# Side-chain swaps in a minibinder for a Bdellovibrio protein

The starting design is a 64-residue minibinder that rests its N-terminus and its third and fourth helices against a mostly helical face of its target, a TIGR02147 family protein from an unclassified Bdellovibrio. Every structure and binding outcome here comes from computation, not experiment.

Target sequence: MRQPDIFEFLNVHHFLQQMYAYRKFAEKNFSYQMWAEEMGIKDRSYLRQVVMGKRGVNAEMIERFLLNMKLNELEQQYFHILNEYSTTTTNELRDELGKKLIGLIKQKETL

Starting binder: MNPYEVVKDMNVKEAIETLKKKDEDFAEMTDEELLRFLKELYLFGGMSKEEALEILEEYVKENQ

Predicted starting complex, target first:
Amino acid sequence: MRQPDIFEFLNVHHFLQQMYAYRKFAEKNFSYQMWAEEMGIKDRSYLRQVVMGKRGVNAEMIERFLLNMKLNELEQQYFHILNEYSTTTTNELRDELGKKLIGLIKQKETL
Amino acid sequence: MNPYEVVKDMNVKEAIETLKKKDEDFAEMTDEELLRFLKELYLFGGMSKEEALEILEEYVKENQ
């Protein structure tokens, strides 16, 4: 059993939801309260809303997630682009971001 | 405790009710959110995709 691979996702919230489910499965007492404490977030309901996609992932939350999940440099790059991809409404920007995501997937495959 | 081991032998309705009673996180979820969590939980527990879909489809059918 292994943790979710961010390169398999096209929506940042779906990745975070699968990370939650993985940790709930793998860890005896995992909860949004524990996750919030790890991340230095006072309000577990805010964290839950972000993970569930009811709120966007702002710059502060990006930094907290990246540190908490200990993502490597390539995974961090993918997370940033994936977050922007997940929220864009402009077809031109979405296509550009999609190309960047594909580029990162190809780069991962050559390592 | 592994939540999959708690619910693996329950139907989906029993699983939802049991999880909501056991855990404040699950009590705060909508049924749709918890169904998505259950799908992932079943797969992490080693259930096949086909079996997981069959179980969830039966619940949706009963709760139209």
């Amino acid at each position: 059993m292994r943790q979710p691979d961010i390169f398999e996702f096209l929506n940042v919230h779906h990745f975070l939801q699968q990370m939650y489910a993985y940790r709930k499965f793998a860890e005896k007492n995992f909860s949004y309260q524990m996750w919030a404490e790890e991340m230095g977030i006072k309000d577990r309901s805010y964290l839950r809303q972000v993970v569930m996609g009811k709120r966007g992932v702002n710059a502060e939350m990006i930094e907290r997630f990246l540190l908490n999940m200990k993502l490597n440099e390539l995974e961090q790059q993918y997370f940033h682009i994936l977050n922007e991809y997940s929220t864009t409404t402009t077809n031109e920007l979405r296509d550009e971001l999609g190309k960047k995501l594909i580029g990162l997937i190809k780069q991962k495959e050559t390592l | 405790m592994n939540p999959y081991e708690v619910v693996k032998d329950m139907n989906v309705k029993e699983a939802i009710e049991t999880l909501k009673k056991k855990d404040e996180d699950f009590a705060e979820m909508t049924d749709e959110e918890l169904l998505r969590f259950l799908k992932e939980l079943y797969l992490f527990g080693g259930m096949s995709k086909e079996e997981a879909l069959e179980i969830l489809e039966e619940y949706v059918k009963e709760n139209q």

The binder's N-terminus leans on target K24 and F25. Its acidic helix 3 pairs with target K24, R44 and R48, while helix 4 lays hydrophobic side chains over target Y20, A21, Y22 and F25.

## E28Q

Does binding go down after E28Q?

No, it is predicted to stay about level, and the starting design is kept. In helix 3, glutamine gives up salt bridges to target R44 and R48 but still touches R48. A backbone hydrogen bond also appears between binder M1 and target K28, possibly offsetting the loss.

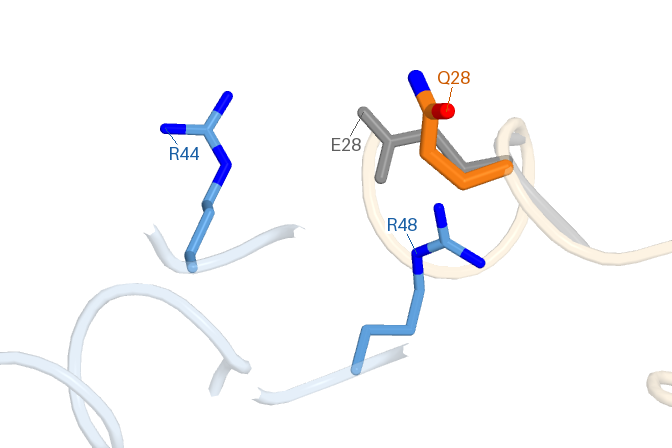
E28Q beside target R44 and R48, with the old side chain gray, the new one orange and target residues blue. Throughout, dashed lines are the polar contacts of just the one model drawn; the text follows the consensus of the predictions, so the two can differ.

## P3Q

What is the verdict on P3Q?

Unfavourable; predicted binding goes down. The helix 1 proline rests against target K24, whereas glutamine hydrogen-bonds to that residue's backbone. The bond may not repay the loss of proline's rigid ring.

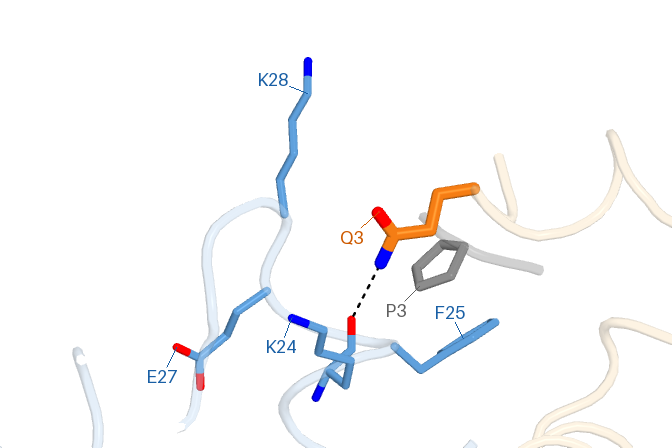
P3Q near target K24, F25, E27 and K28.

## D25W and F37W

Would D25W with F37W disrupt binding?

Yes, severely, in the prediction. Binder D25, in helix 3, pairs with target K24 and hydrogen-bonds to target Y20 and the Y32 backbone. Binder F37, in helix 4, covers target Y20, A21 and K24. The mutant cannot be placed reliably, and either tryptophan could be too bulky.

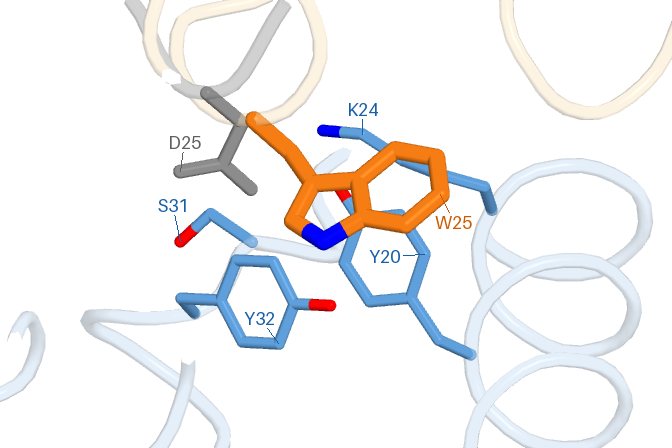
D25W laid onto the earlier pose, with target Y20, K24, S31 and Y32.

## F37Y

Could F37Y cost the binder some grip?

No, the modelled grip stays much as before, and F37 is retained. Tyrosine meets the same target Y20, A21 and K24, suggesting that the ring does the work and the hydroxyl adds little.

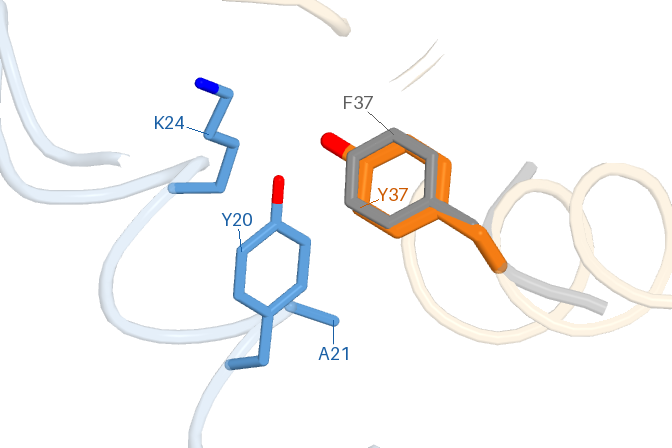
F37Y against target Y20, A21 and K24.

## E40A

Is E40A harmful or helpful to the complex?

Helpful, by prediction, making this the best design so far. The helix 4 glutamate hydrogen-bonds to target Q18, while alanine only grazes target Q18 and A21. Hydrogen bonds appear from binder R36 to target Q17 and from binder M1 to target K28, so the smaller residue may let the binder settle differently.

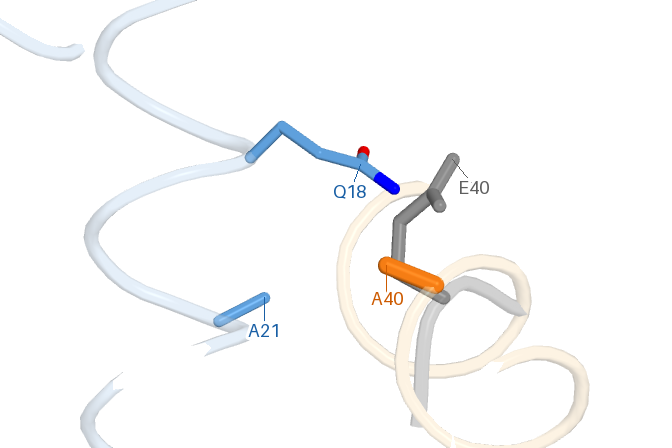
E40A beside target Q18 and A21.

## E24L, F26H and M29R

After E24L, F26H and M29R, does binding fall?

Yes, predicted binding falls steeply, and no dependable pose emerges. Beforehand, binder E24 pairs with target R44, F26 touches target Y20 and K24, and loop residue M29 touches target Y20. Removing an acid and adding arginine near a basic patch may be unfavourable, though no swap is isolated.

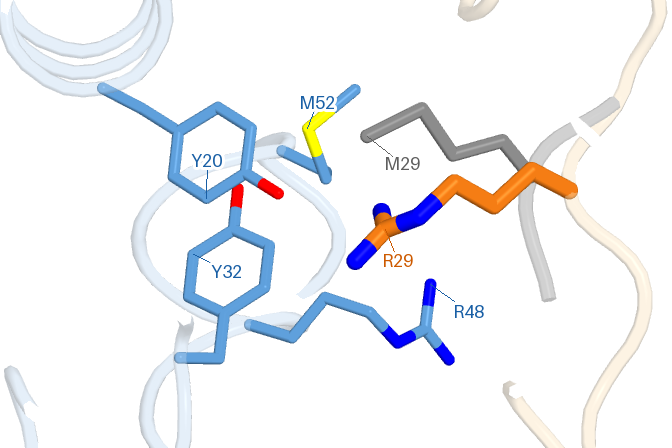
M29R laid onto the earlier pose, with target Y20, Y32, R48 and M52.

## G45V

How does G45V rate for binding?

Unfavourably; computed binding drops. In helix 4, valine presses on target F25, which glycine hardly reaches, and binder P3 joins it there. However, binder F26 loses its packing with target Y20, and binder E28 with target R48, so the added bulk may shift helix 3.

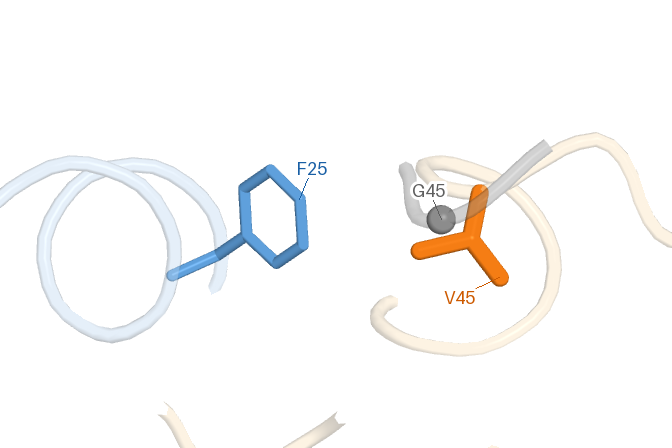
G45V next to target F25.

## F44L and G45V

Would F44L with G45V disrupt binding?

No, the pair enhances predicted binding and joins E40A in the best design so far. Leucine keeps phenylalanine's contacts with target M1, A21 and Y22 but leaves target Q18 and F25, and valine takes up F25. Since G45V alone is a setback, the smaller neighbour probably makes room for it.

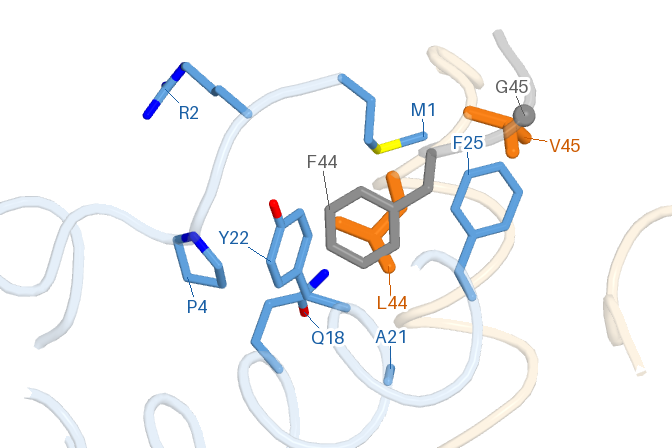
F44L and G45V among target M1, Q18, A21, Y22 and F25.

## L41F and L44K

Could L41F and L44K loosen the binder's hold?

Yes, the expected hold loosens greatly, leaving the placement uncertain. Binder L41 ordinarily touches target F25, and L44 sits against target M1, A21 and Y22. Burying lysine's charge there is plausibly costly, although the larger ring at 41 could also interfere.

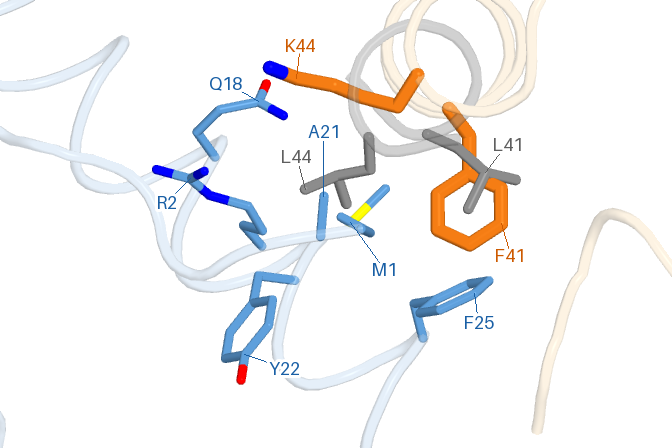
L44K and L41F near target M1, A21, Y22 and F25.

## R36M and K49E

Do R36M and K49E harm or help?

They help in the model, and both enter the best design so far. In helix 4, arginine only brushes target Q17 and M52, whereas methionine nestles against M52. Position 49, in helix 5, makes no lasting contact either way. Both swaps make the binder more negative, which may suit this basic face, so neither gets sole credit.

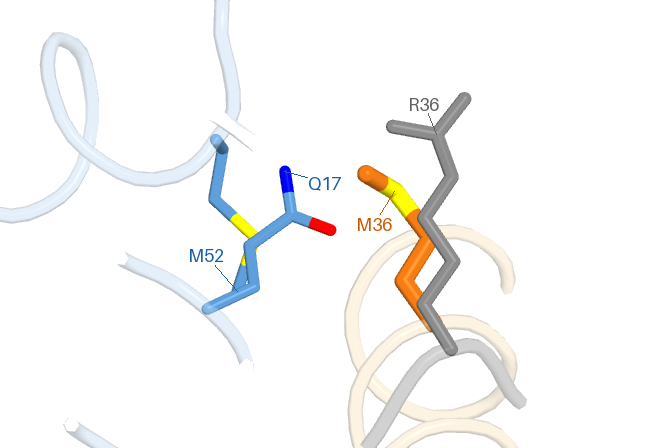
R36M beside target Q17 and M52.

## D25I and L43S

Does binding decline with D25I and L43S?

Yes, it is predicted to decline sharply, with no trustworthy pose. Isoleucine's side chain cannot reproduce aspartate's polar links to target Y20, K24 and Y32. Binder L43 only skims target Q18, making position 25 the likelier cause.

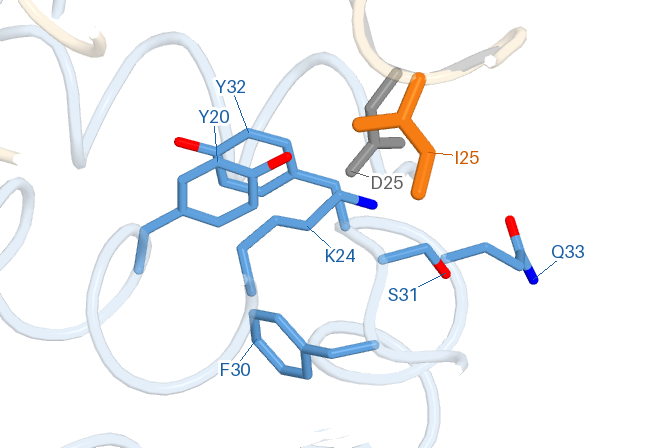
D25I laid onto the earlier pose, with target Y20, K24, S31 and Y32.

## M36F, A40Q and L44Y

What verdict do M36F, A40Q and L44Y earn?

Very unfavourable; modelled binding drops a long way. Binder position 36 loses target M52, while Q40 and Y44 both hydrogen-bond to target Q18. The salt bridge from binder E28 to target R48 also goes, hinting that the larger side chains unsettle the wider fit.

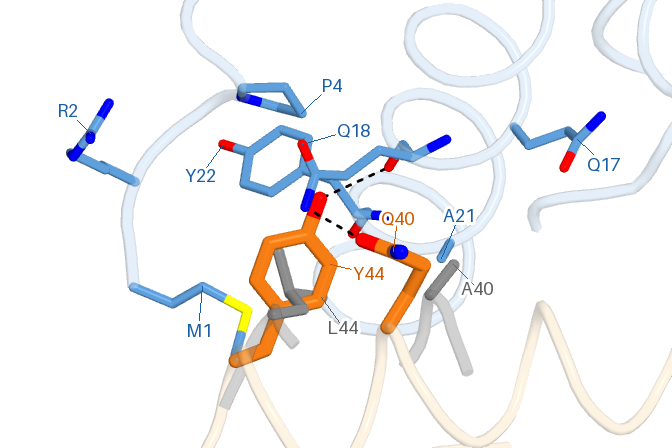
L44Y and A40Q among target M1, Q17, Q18, A21 and Y22.

## D25L and V45K

Would D25L plus V45K upset binding?

Yes, predicted binding is badly disrupted, and the mutant finds no convincing position. Leucine removes the charge that pairs with target K24, and lysine puts a charge where valine meets the ring of target F25. Either mismatch could contribute.

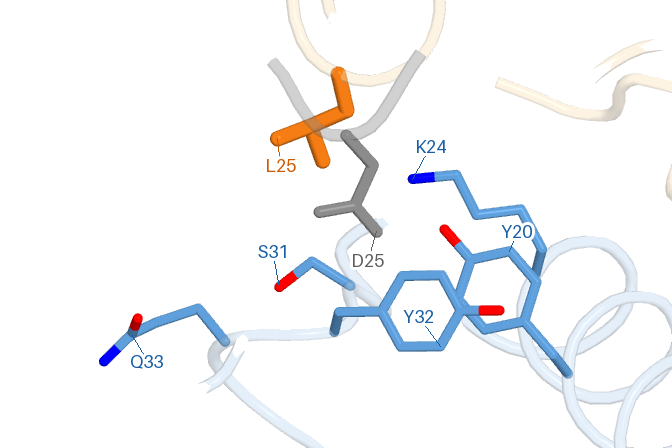
D25L near target Y20, K24, S31 and Y32.

## M36A, A40W and L43V

Could M36A, A40W and L43V cost some grip?

No, the computed grip tightens, and all three pass into the best design so far. Tryptophan keeps alanine's backbone hydrogen bond to target Q18, spreads over target F9, H14, Q17 and Q18, and hydrogen-bonds to Q17. Binder A36 largely releases target M52, and position 43 stays marginal. The broad indole ring is the likeliest benefit, though it is not tested alone.

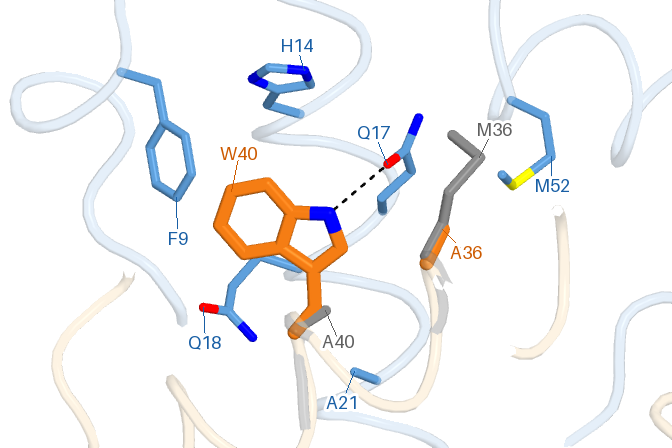
A40W and M36A with target F9, H14, Q17, Q18 and M52.

## W40Y and L44D

Are W40Y and L44D harmful or helpful?

Very harmful, the prediction says. Tyrosine holds target Q17 and Q18 but misses F9 and H14. Aspartate hydrogen-bonds to target Q18 but abandons Y22 and F25. Both shed contact with aromatic residues, which probably explains the drop.

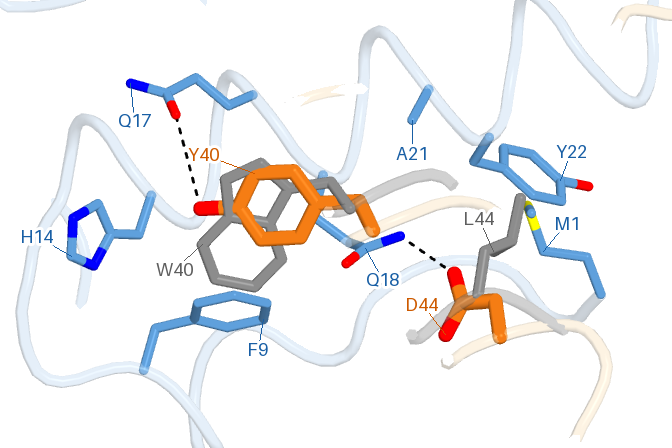
W40Y and L44D with target F9, H14, Q18, Y22 and F25.

## D25Q

Does binding weaken after D25Q?

Yes, predicted binding weakens greatly. The links to target Y20, K24, S31 and Y32 vanish as the binder takes a different pose, with glutamine touching target F9 and bonding to the backbone of target E8 and L10. This lone swap suggests that polarity is not enough: aspartate's charge, short reach or both matter.

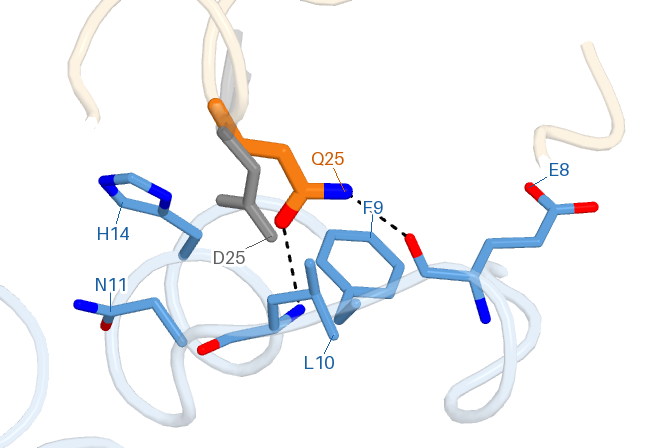
D25Q near target E8, F9 and L10, with the old binder laid onto the new pose.

## D25L and E33D

How should D25L with E33D be judged?

Very unfavourably; expected binding plunges, and the pose is unresolved. Leucine again removes the acid facing target K24. Binder E33, in helix 4, pairs with target R48 and touches target M52, which the shorter aspartate might not reach.

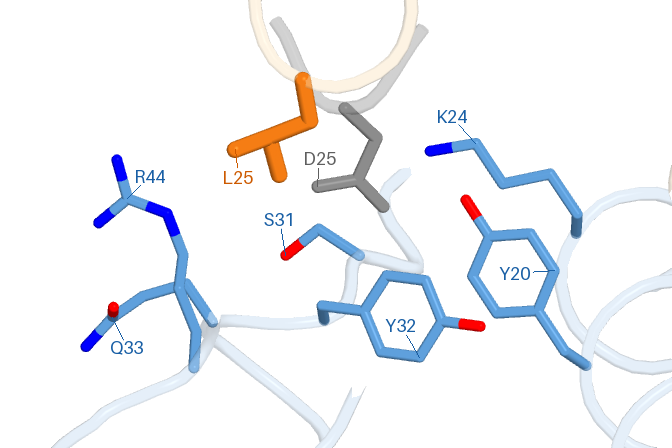
D25L laid onto the earlier pose, with target Y20, K24, Y32 and R44.

## N2V, F26S and M29V

Would N2V, F26S and M29V disrupt binding?

Yes, heavily, in the model. Binder position 2 still touches target F25, but serine loses phenylalanine's contact with target K24, and V29 loses methionine's with target Y20 and Y32. The smaller side chains probably leave gaps around binder D25.

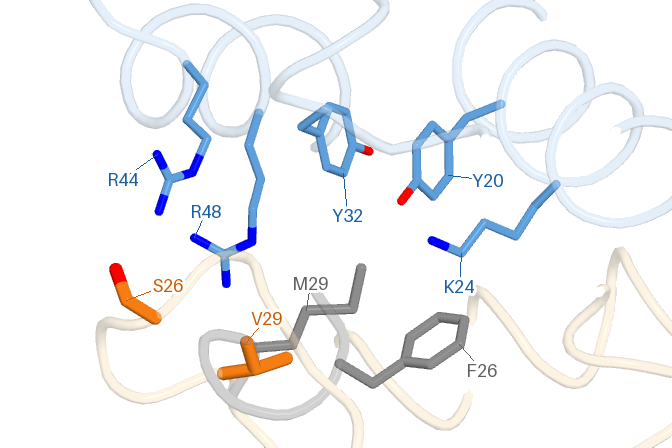
M29V and F26S near target Y20, K24, Y32 and R48.

## P3K and F37V

Could P3K and F37V weaken the grip?

Yes, the predicted grip is far looser. Lysine trades proline's packing against target K24 and F25 for a hydrogen bond to the target K28 backbone. Valine keeps target Y20 but loses A21 and K24. Lost packing at either site could be responsible.

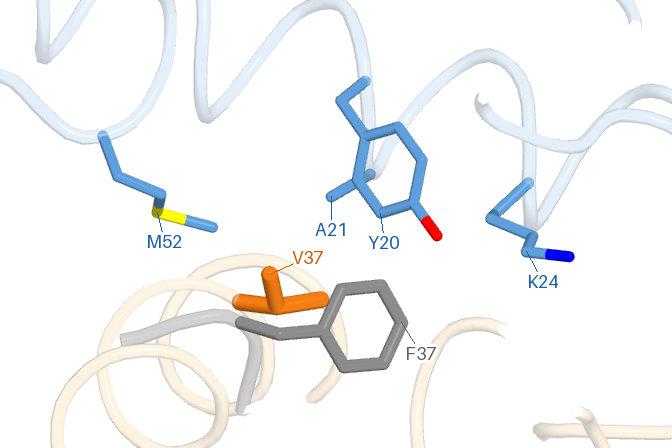
F37V beside target Y20, A21, K24 and M52.

## The resulting design

The best design overall comes from the M36A, A40W and L43V mutant, and its predicted binding is far better than at the start. In all, it carries R36A, E40W, L43V, F44L, G45V and K49E.

Final binder: MNPYEVVKDMNVKEAIETLKKKDEDFAEMTDEELLAFLKWLYVLVGMSEEEALEILEEYVKENQ

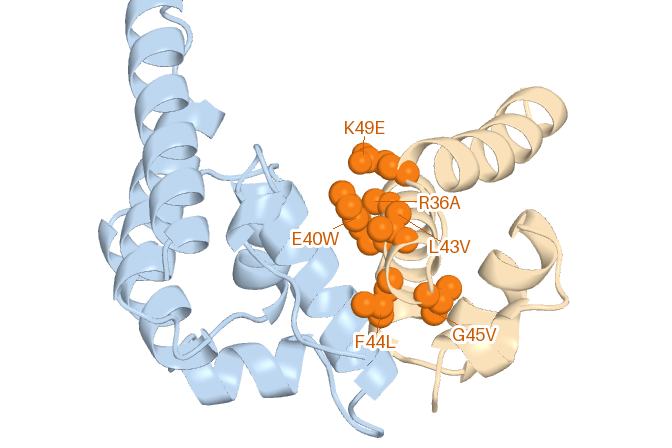
The final complex, with the target pale blue, the binder pale orange and side chains that differ from the start as orange spheres.

## What does this target want from a binder?

The predictions favour aspartate at binder position 25, linking target Y20, K24 and Y32, with bulky hydrophobic F26 and M29 nearby. They also favour proline at 3, phenylalanine or tyrosine at 37, tryptophan at 40 reaching target F9 and H14, and leucine at 44 paired with valine at 45. The charge at binder 28 appears dispensable.

They argue against replacing binder D25 or placing V45 beside F44. Less certainly, because those swaps come in groups, they disfavour charges at 44 or 45 and smaller side chains at 26, 29 or 37. On this face, a new hydrogen bond seldom appears to repay lost packing.